Researcher: The target is a bacterial protein containing a colicin D immunity protein domain. Its site combines helices, bearing both hydrophobic and charged side chains, with an acidic loop.

The target sequence is: MRPARSESMSNDVADYVGLIRAFTSGKISARRFEEQYMAMFKAATRHFPEPIYEILNDLFLDCDEYVADPDLRDEDDLDDQQLHERATQALTKLETGPTTN

The starting minibinder, 90 residues long, is: MTEEERKELGRETIKEVLIYAEIIKNNVEKNLLGYANDEGWDLYYLARRVLGLGDFVSSESRKEVAKIHKEMKKLYYKKKAELKKEAKQQ

Backbone model:
């Protein structure tokens, strides 16, 4: 069962930008970022414009490929630095990129 | 929660991992990707629970759960790509 959505409008683009910025600025670890991003993406109930959705979905797929424990990681998995690079790219696109009409 | 309760939770959660892996395999084989996706999220959280129990679950068991989770994801995305390719050719 999915948790009920908060009345506070916590799942819009600003929530994603805030979380991504917390990670890229070093306030939270890659492990914590992956956990929170996956939870936020799973809980999302609103439709974003396709350019914004594509950016968020690409980062979701990056989080899905991330493995925090190096003993469990294989060559196809992302490490902390690679996830950081992908999050930085996503943040840049969200802050400068898609037409928001 | 006591140490013994944490160890028992780990054993029970591993049983659930195995059950969901079998369900995902069956649903992927039947091209029921909507169901397999939902069960994939359940498996993700079960796997995280096992890993979060740390040393209350053996290292070998934690590695096996992580492996099972990766394998089910690969199976799901392989099938999804195959069906998407088939749809484009029609």
């Amino acid at each position: 069962m999915r948790p009920a959505r908060s009345e506070s409008m916590s799942n819009d683009v600003a929530d994603y930008v805030g979380l991504i910025r917390a990670f890229t600025s070093g306030k939270i670890s890659a492990r914590r970022f992956e956990e929170q991003y996956m939870a936020m993406f799973k809980a999302a109930t609103r439709h974003f414009p396709e350019p914004i959705y594509e950016i968020l979905n690409d980062l979701f797929l990056d989080c899905d490929e991330y493995v925090a424990d190096p003993d469990l990681r294989d060559e196809d998995d992302l490490d902390d630095q690679q996830l950081h690079e992908r999050a930085t790219q996503a943040l840049t696109k969200l802050e400068t990129g898609p037409t928001t009409n | 929660m006591t140490e013994e309760e944490r160890k028992e939770l780990g054993r029970e959660t591993i049983k659930e991992v195995l059950i969901y892996a079998e369900i995902i395999k069956n649903n992927v084989e039947k091209n029921l990707l909507g169901y397999a996706n939902d069960e994939g999220w359940d498996l993700y959280y079960l796997a995280r629970r096992v890993l979060g129990l740390g040393d209350f679950v053996s290292s070998e068991s934690r590695k096996e759960v992580a492996k099972i989770h990766k394998e089910m994801k690969k199976l799901y995305y392989k099938k999804k790509a195959e069906l998407k390719k088939e749809a484009k050719q029609q």

Modeller: All the structures and outcomes here come from computational prediction, so real binding may differ. Every swap is in the binder, and each step is compared with the parent, the best design up to that point.

Researcher: True or false: tryptophan 41 to glutamate, tyrosine 44 to methionine and tyrosine 45 to aspartate together weaken binding.

Modeller: True, predicted binding is far weaker. In the parent's second helix, Trp41 rests against the target's Met38, Lys42 and Phe60, while Tyr44 meets the target's Met38 and hydrogen-bonds to its Glu34. Binder Tyr45 makes only glancing contact. The variant has no reliable placement, plausibly because so much aromatic surface is gone.

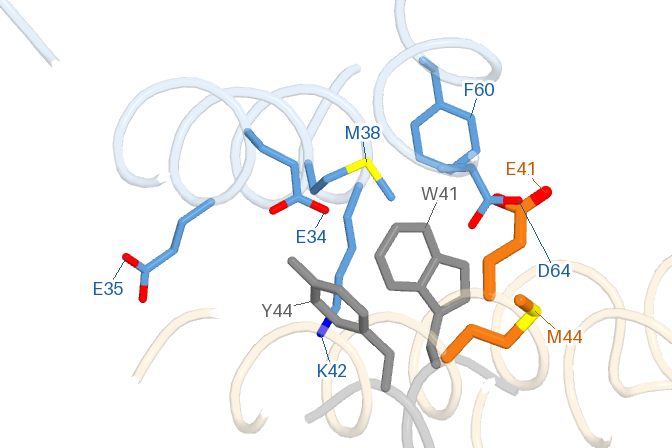
Tryptophan 41 to glutamate and tyrosine 44 to methionine, with old side chains gray, new ones orange, and target residues including Glu34, Met38 and Phe60 blue. Dashes in these pictures mark polar contacts in a single prediction; the discussion ignores those that don't recur across predictions.

Researcher: Does the binder attach better after lysine 63 to glutamine?

Modeller: No, it is predicted to attach less well. Lys63, in the binder's third helix, lies against Leu72 of the target's loop. The variant's position is uncertain, so contacts don't explain the loss.

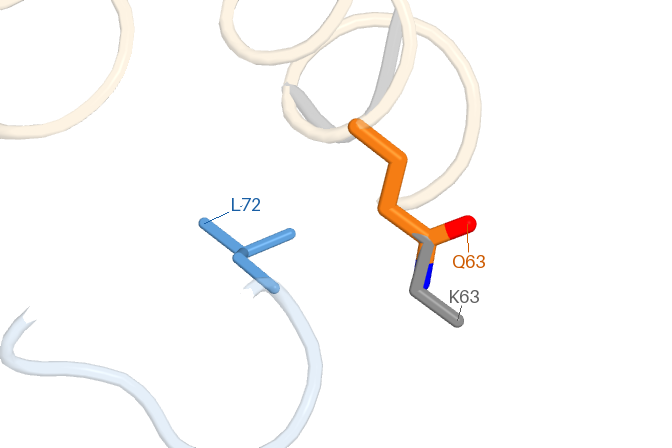
Lysine 63 to glutamine, overlaid on the parent's pose beside target Leu72.

Researcher: After leucine 51 to tyrosine, how well does it bind?

Modeller: Far better, by prediction, and this becomes the parent. Both side chains reach from the second helix to the target's Leu72, but the broad ring may cover it better. Binder Tyr45 also settles against target Lys42, although binder Arg48 now sits near the target's like-charged Arg31.

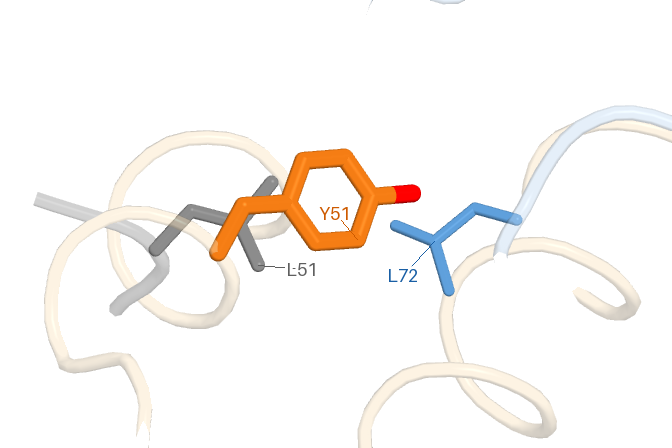
Leucine 51 to tyrosine beside target Leu72.

Researcher: Would a variant with lysine 70 to aspartate and tyrosine 77 to lysine be preferred over the parent?

Modeller: No, the parent is expected to bind far better. On its third helix, Lys70 forms salt bridges with target Asp74 and Asp77, and Tyr77 covers target Leu61. The variant cannot be placed reliably. An acid facing acids and the lost ring could both contribute.

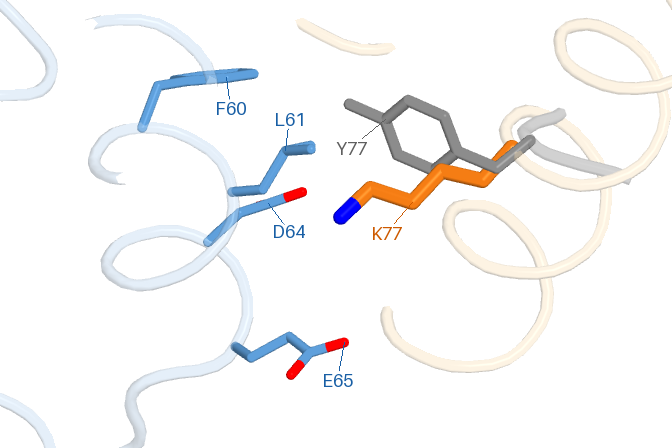
Tyrosine 77 to lysine, overlaid on the parent's pose near target Leu61, Asp64 and Glu65.

Researcher: With tyrosine 45 to leucine, arginine 48 to glutamate and arginine 62 to threonine, does it bind less or more avidly?

Modeller: Much less avidly, as modelled. The parent's Tyr45 leans on target Lys42, its Arg48 pairs with target Glu34 and Glu35, and its Arg62 grazes target Leu72. No clear bound arrangement emerges. Reversing the charge beside those glutamates is a plausible cause, though this step doesn't isolate it.

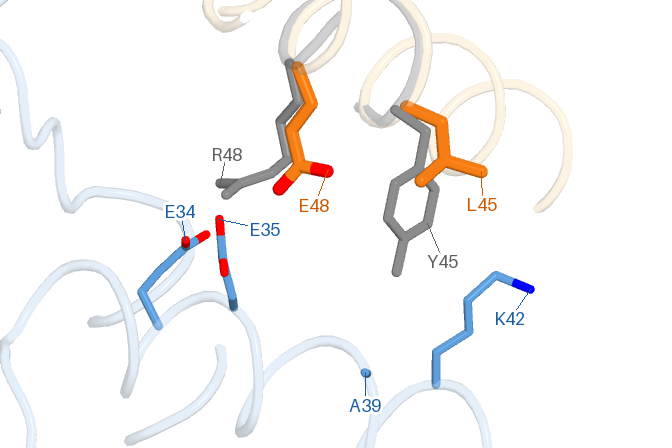
Arginine 48 to glutamate and tyrosine 45 to leucine, overlaid on the parent's pose near target Glu34, Glu35 and Lys42.

Researcher: Is leucine 18 to lysine, with tryptophan 41 to phenylalanine, likely to gain or lose affinity?

Modeller: It is predicted to lose a great deal. Leu18, in the binder's first helix, has no steady target contact, whereas its Trp41 lies on the target's Met38, Lys42 and Phe60. With the variant's placement unresolved, a smaller ring and a disturbed binder fold are both possible explanations.

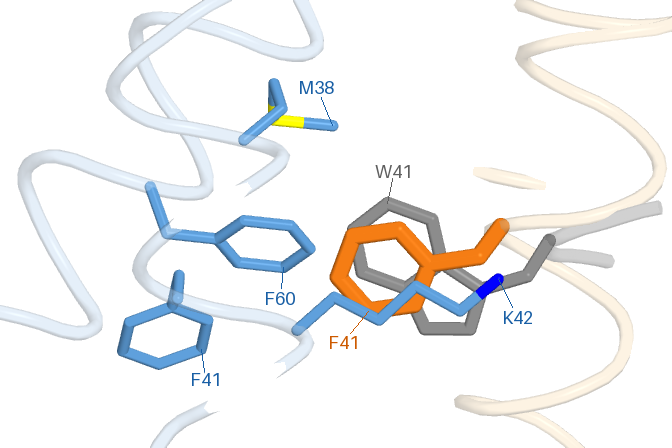
Tryptophan 41 to phenylalanine near target Met38, Phe41, Lys42 and Phe60.

Researcher: True or false: combining tryptophan 41 to phenylalanine, arginine 48 to lysine and tyrosine 51 to phenylalanine makes a weaker binder.

Modeller: True, computed binding falls sharply. In the parent, these positions meet the target's Met38 and Phe60 patch, its Glu34 and Glu35, and its Leu72, respectively. Each swap keeps the chemical class, yet the variant finds no dependable fit, and none can be blamed alone.

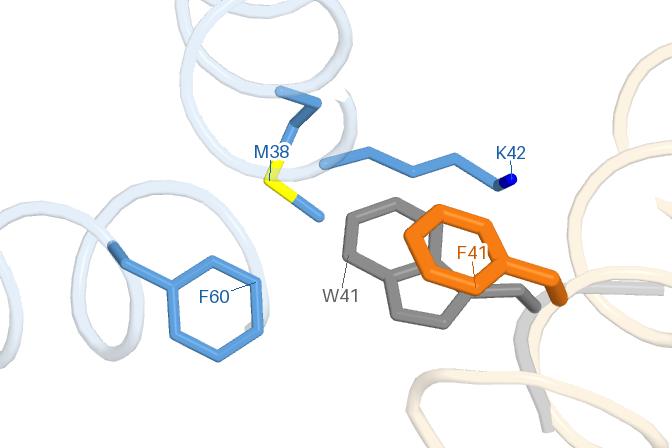
Tryptophan 41 to phenylalanine, overlaid on the parent's pose near target Met38, Lys42 and Phe60.

Researcher: Does it attach better after tryptophan 41 to asparagine, tyrosine 44 to methionine and arginine 48 to asparagine?

Modeller: No, predicted attachment is far poorer. The swaps remove the rings around target Met38, the hydroxyl suited to bonding with target Glu34, and the charge facing target Glu34 and Glu35. The new contacts are uncertain, but short amides and a methionine seem poor substitutes.

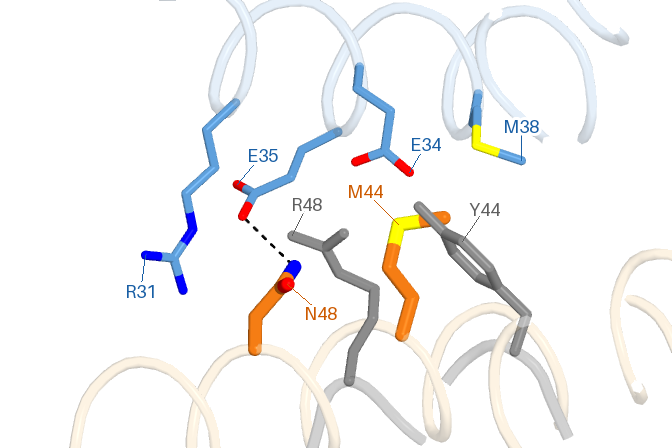
Arginine 48 to asparagine and tyrosine 44 to methionine near target Glu34, Glu35 and Met38.

Researcher: How well does it bind after tryptophan 41 to tyrosine, tyrosine 44 to phenylalanine and lysine 73 to arginine?

Modeller: It is expected to bind far less well. The ring at binder position 41 shrinks, and Phe44 lacks a hydroxyl to offer target Glu34. Arginine keeps the charge of binder Lys73 but may not copy its salt bridge and backbone hydrogen bond with target Asp64. There is no trustworthy complex to separate these possibilities.

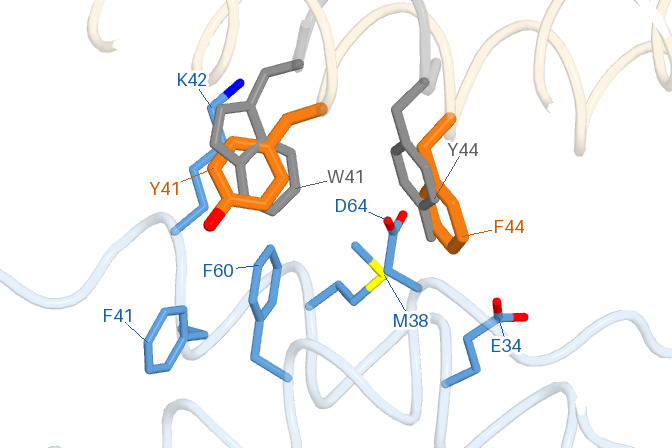
Tryptophan 41 to tyrosine and tyrosine 44 to phenylalanine near target Glu34, Met38 and Phe60.

Researcher: Would asparagine 37 to tryptophan with serine 59 to leucine be preferred over the parent?

Modeller: Yes, it is predicted to bind better, and both swaps carry forward. Neither old residue touches the target steadily. Now Trp37, on the binder's second helix, lies against target Phe60, and Leu59, on its third, brushes target Asp71 and Leu72. Binder Arg62 also gains a salt bridge to target Asp69. The wider interface may explain the gain.

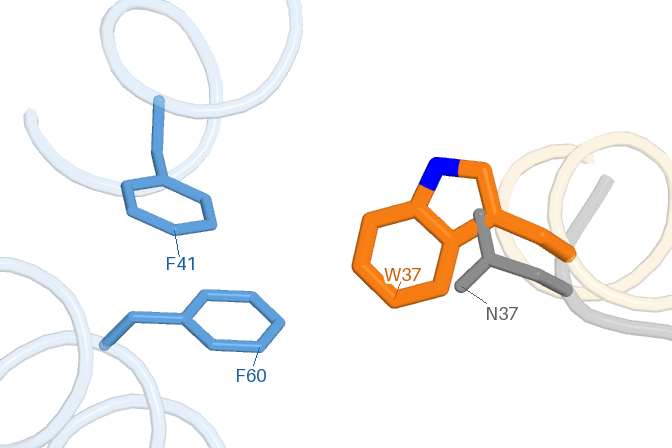
Asparagine 37 to tryptophan beside target Phe41 and Phe60.

Researcher: Does it bind less or more avidly with tryptophan 41 to phenylalanine, arginine 48 to lysine and alanine 81 to lysine?

Modeller: Far less avidly, by prediction. Binder Phe41 keeps the target's Lys42 and Phe60 but loses its Met38. Binder Lys48 still pairs with target Glu34 but no longer with Glu35. Position 81 has no steady target contact either way.

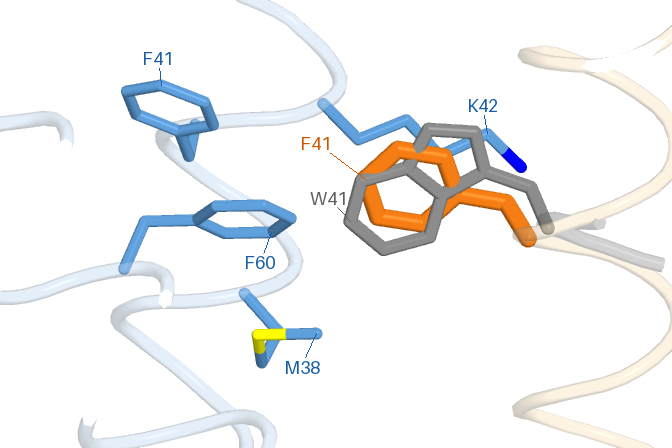
Tryptophan 41 to phenylalanine among target Met38, Phe41, Lys42 and Phe60.

Researcher: Assess whether tryptophan 41 to phenylalanine alone gains or loses affinity.

Modeller: It loses much of its predicted affinity. Phenylalanine still meets the target's Met38, Lys42 and Phe60, and binder Tyr44 adds packing against target Glu34, so the contacts don't explain the drop. Tryptophan's larger double ring may fill the patch more completely.

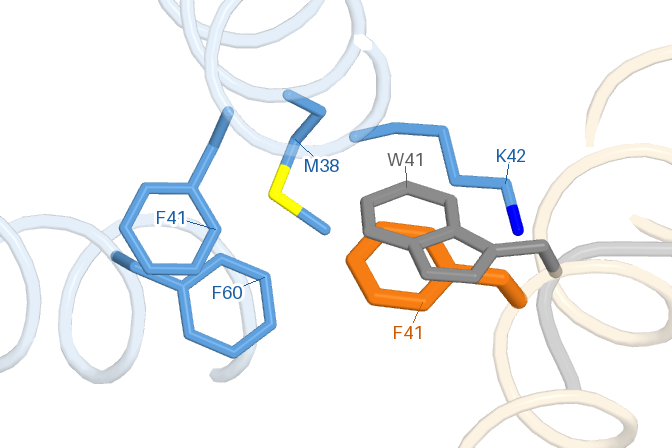
Tryptophan 41 to phenylalanine with target Met38, Phe41, Lys42 and Phe60.

Researcher: True or false: tyrosine 51 to glutamate, lysine 63 to arginine and lysine 70 to asparagine weaken binding.

Modeller: True, modelled binding is weaker. Binder Glu51 stays on target Leu72 and adds a salt bridge to target Arg31, while binder Arg63 hydrogen-bonds to the backbone of target Asp71. But binder Asn70 gives up the salt bridges to target Asp74 and Asp77. That loss, or the missing ring at 51, may outweigh the new bonds.

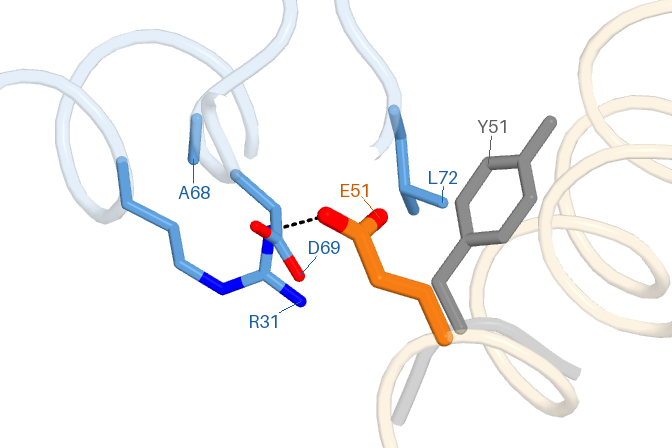
Tyrosine 51 to glutamate near target Arg31, Asp69 and Leu72.

Researcher: Does it attach better after tryptophan 37 to tyrosine, arginine 48 to lysine and alanine 66 to lysine?

Modeller: Yes, predicted attachment improves, making this the parent. Where alanine has no steady contact, binder Lys66 reaches the target's loop, bridging to Asp74 and Asp77, lying along Leu72 and hydrogen-bonding to its backbone. Binder Lys70 trades target Asp74 for Glu65, and binder Trp41 adds contact with target Phe41. Meanwhile, binder Tyr37 lacks the old packing on target Phe60, and Lys48 pairs only with target Glu34. The loop contacts plausibly outweigh these losses, though the swaps come together.

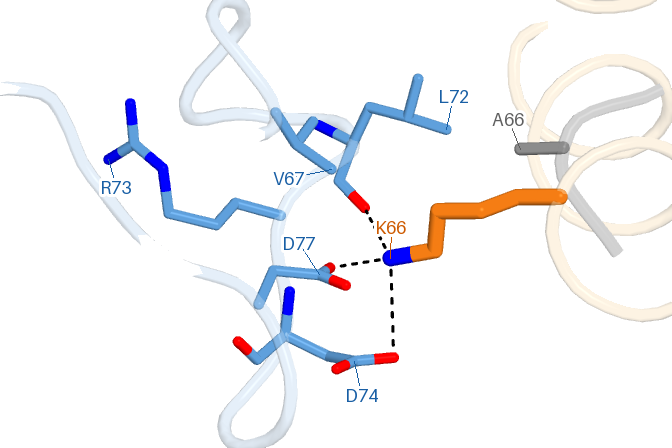
Alanine 66 to lysine near target Leu72, Asp74 and Asp77.

Researcher: After tryptophan 41 to histidine, how well does it bind?

Modeller: Far less well, as computed. Histidine keeps the target's Phe41 and Phe60 but loses its Met38 and Lys42. The smaller, more polar ring probably covers too little, despite new contacts from binder Tyr44 and Lys48.

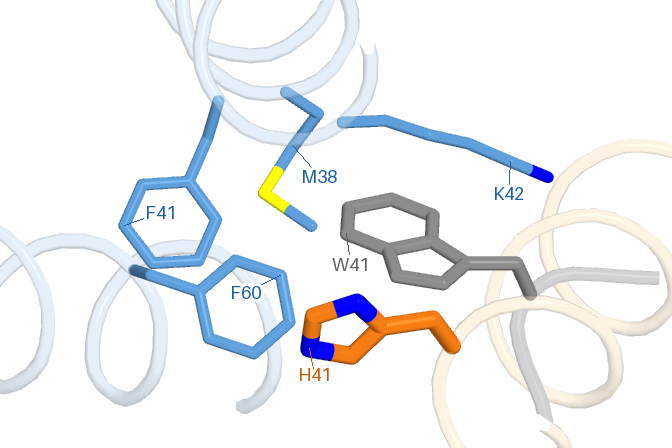
Tryptophan 41 to histidine among target Met38, Phe41, Lys42 and Phe60.

Researcher: Would lysine 66 to glutamate be preferred over the parent?

Modeller: No, the parent is predicted to bind far better. The lysine's salt bridges, packing and backbone bond to the loop disappear, and glutamate puts a negative charge near target Asp77. This single swap supports the idea that the loop favors a positive partner here.

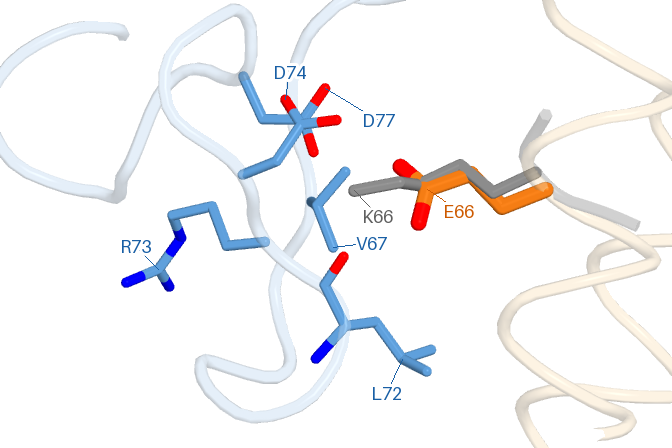
Lysine 66 to glutamate near target Leu72, Asp74 and Asp77.

Researcher: With tyrosine 45 to glutamine, leucine 59 to valine and lysine 63 to isoleucine, is binding less or more avid?

Modeller: Much less avid, in the prediction. Binder Gln45 loses the tyrosine's contact with target Lys42, and the shorter Val59 only skims target Asp71, where leucine rests on both Asp71 and Leu72. Binder Ile63 keeps target Leu72, but binder Lys66 no longer packs there. Thinner packing in several places may add up.

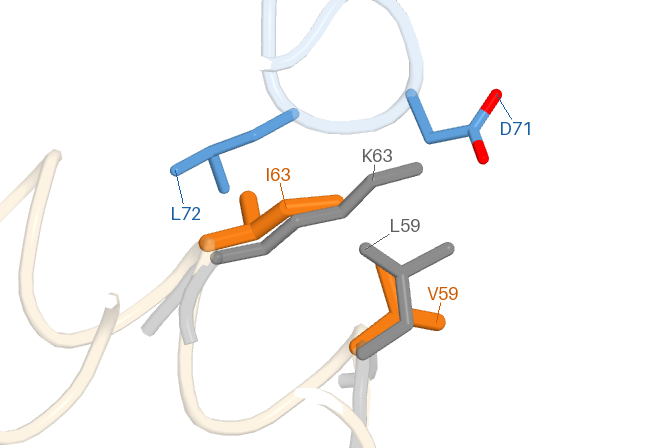
Leucine 59 to valine and lysine 63 to isoleucine beside target Asp71 and Leu72.

Researcher: Is tryptophan 41 to aspartate likely to gain or lose affinity?

Modeller: A large loss is expected. Aspartate makes a salt bridge with the target's Lys42 but leaves its Met38, Phe41 and Phe60. A charge pair apparently cannot replace that hydrophobic contact.

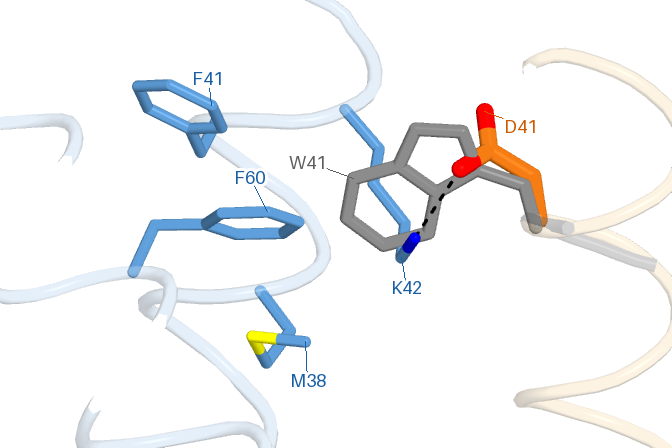
Tryptophan 41 to aspartate among target Met38, Phe41, Lys42 and Phe60.

Researcher: Which design ranks best overall?

Modeller: The current parent, predicted to bind far better than the start, with a confidently modelled interface. Relative to the start, it carries asparagine 37 to tyrosine, arginine 48 to lysine, leucine 51 to tyrosine, serine 59 to leucine and alanine 66 to lysine.

Its sequence is: MTEEERKELGRETIKEVLIYAEIIKNNVEKNLLGYAYDEGWDLYYLAKRVYGLGDFVSLESRKEVKKIHKEMKKLYYKKKAELKKEAKQQ

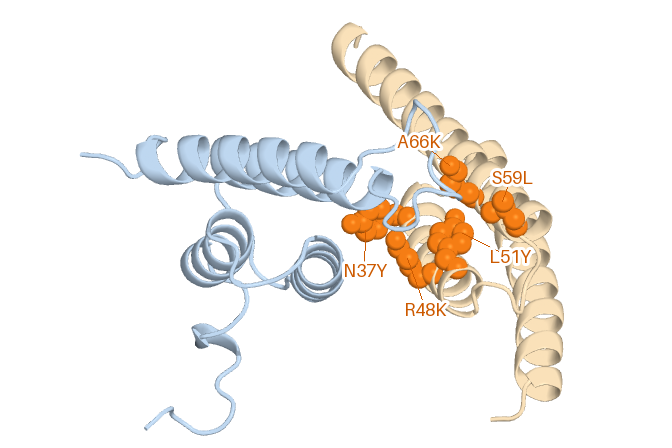
The whole final complex, with the target pale blue, the binder pale orange, and side chains that differ from the start as orange spheres.

Researcher: What does this target want from a binder?

Modeller: The predictions favor tryptophan at binder position 41, against the target's Met38, Phe41, Lys42 and Phe60; tyrosine at 51, against its Leu72; and lysine at 66, facing its Asp74 and Asp77. Single swaps support each of these, as well as lysine over glutamine at 63.

On less direct evidence, they favor binder tyrosines at 44, 45 and 77, meeting the target's Glu34 and Met38, its Lys42, and its Leu61, respectively, with leucine at 59 against the loop. Positive side chains at binder positions 48, 62, 70 and 73 pair with the target's acids. The predictions argue against shrinking the binder's Trp41, even to another aromatic, against trimming the surrounding packing, and against placing negative charges opposite the target's acidic residues.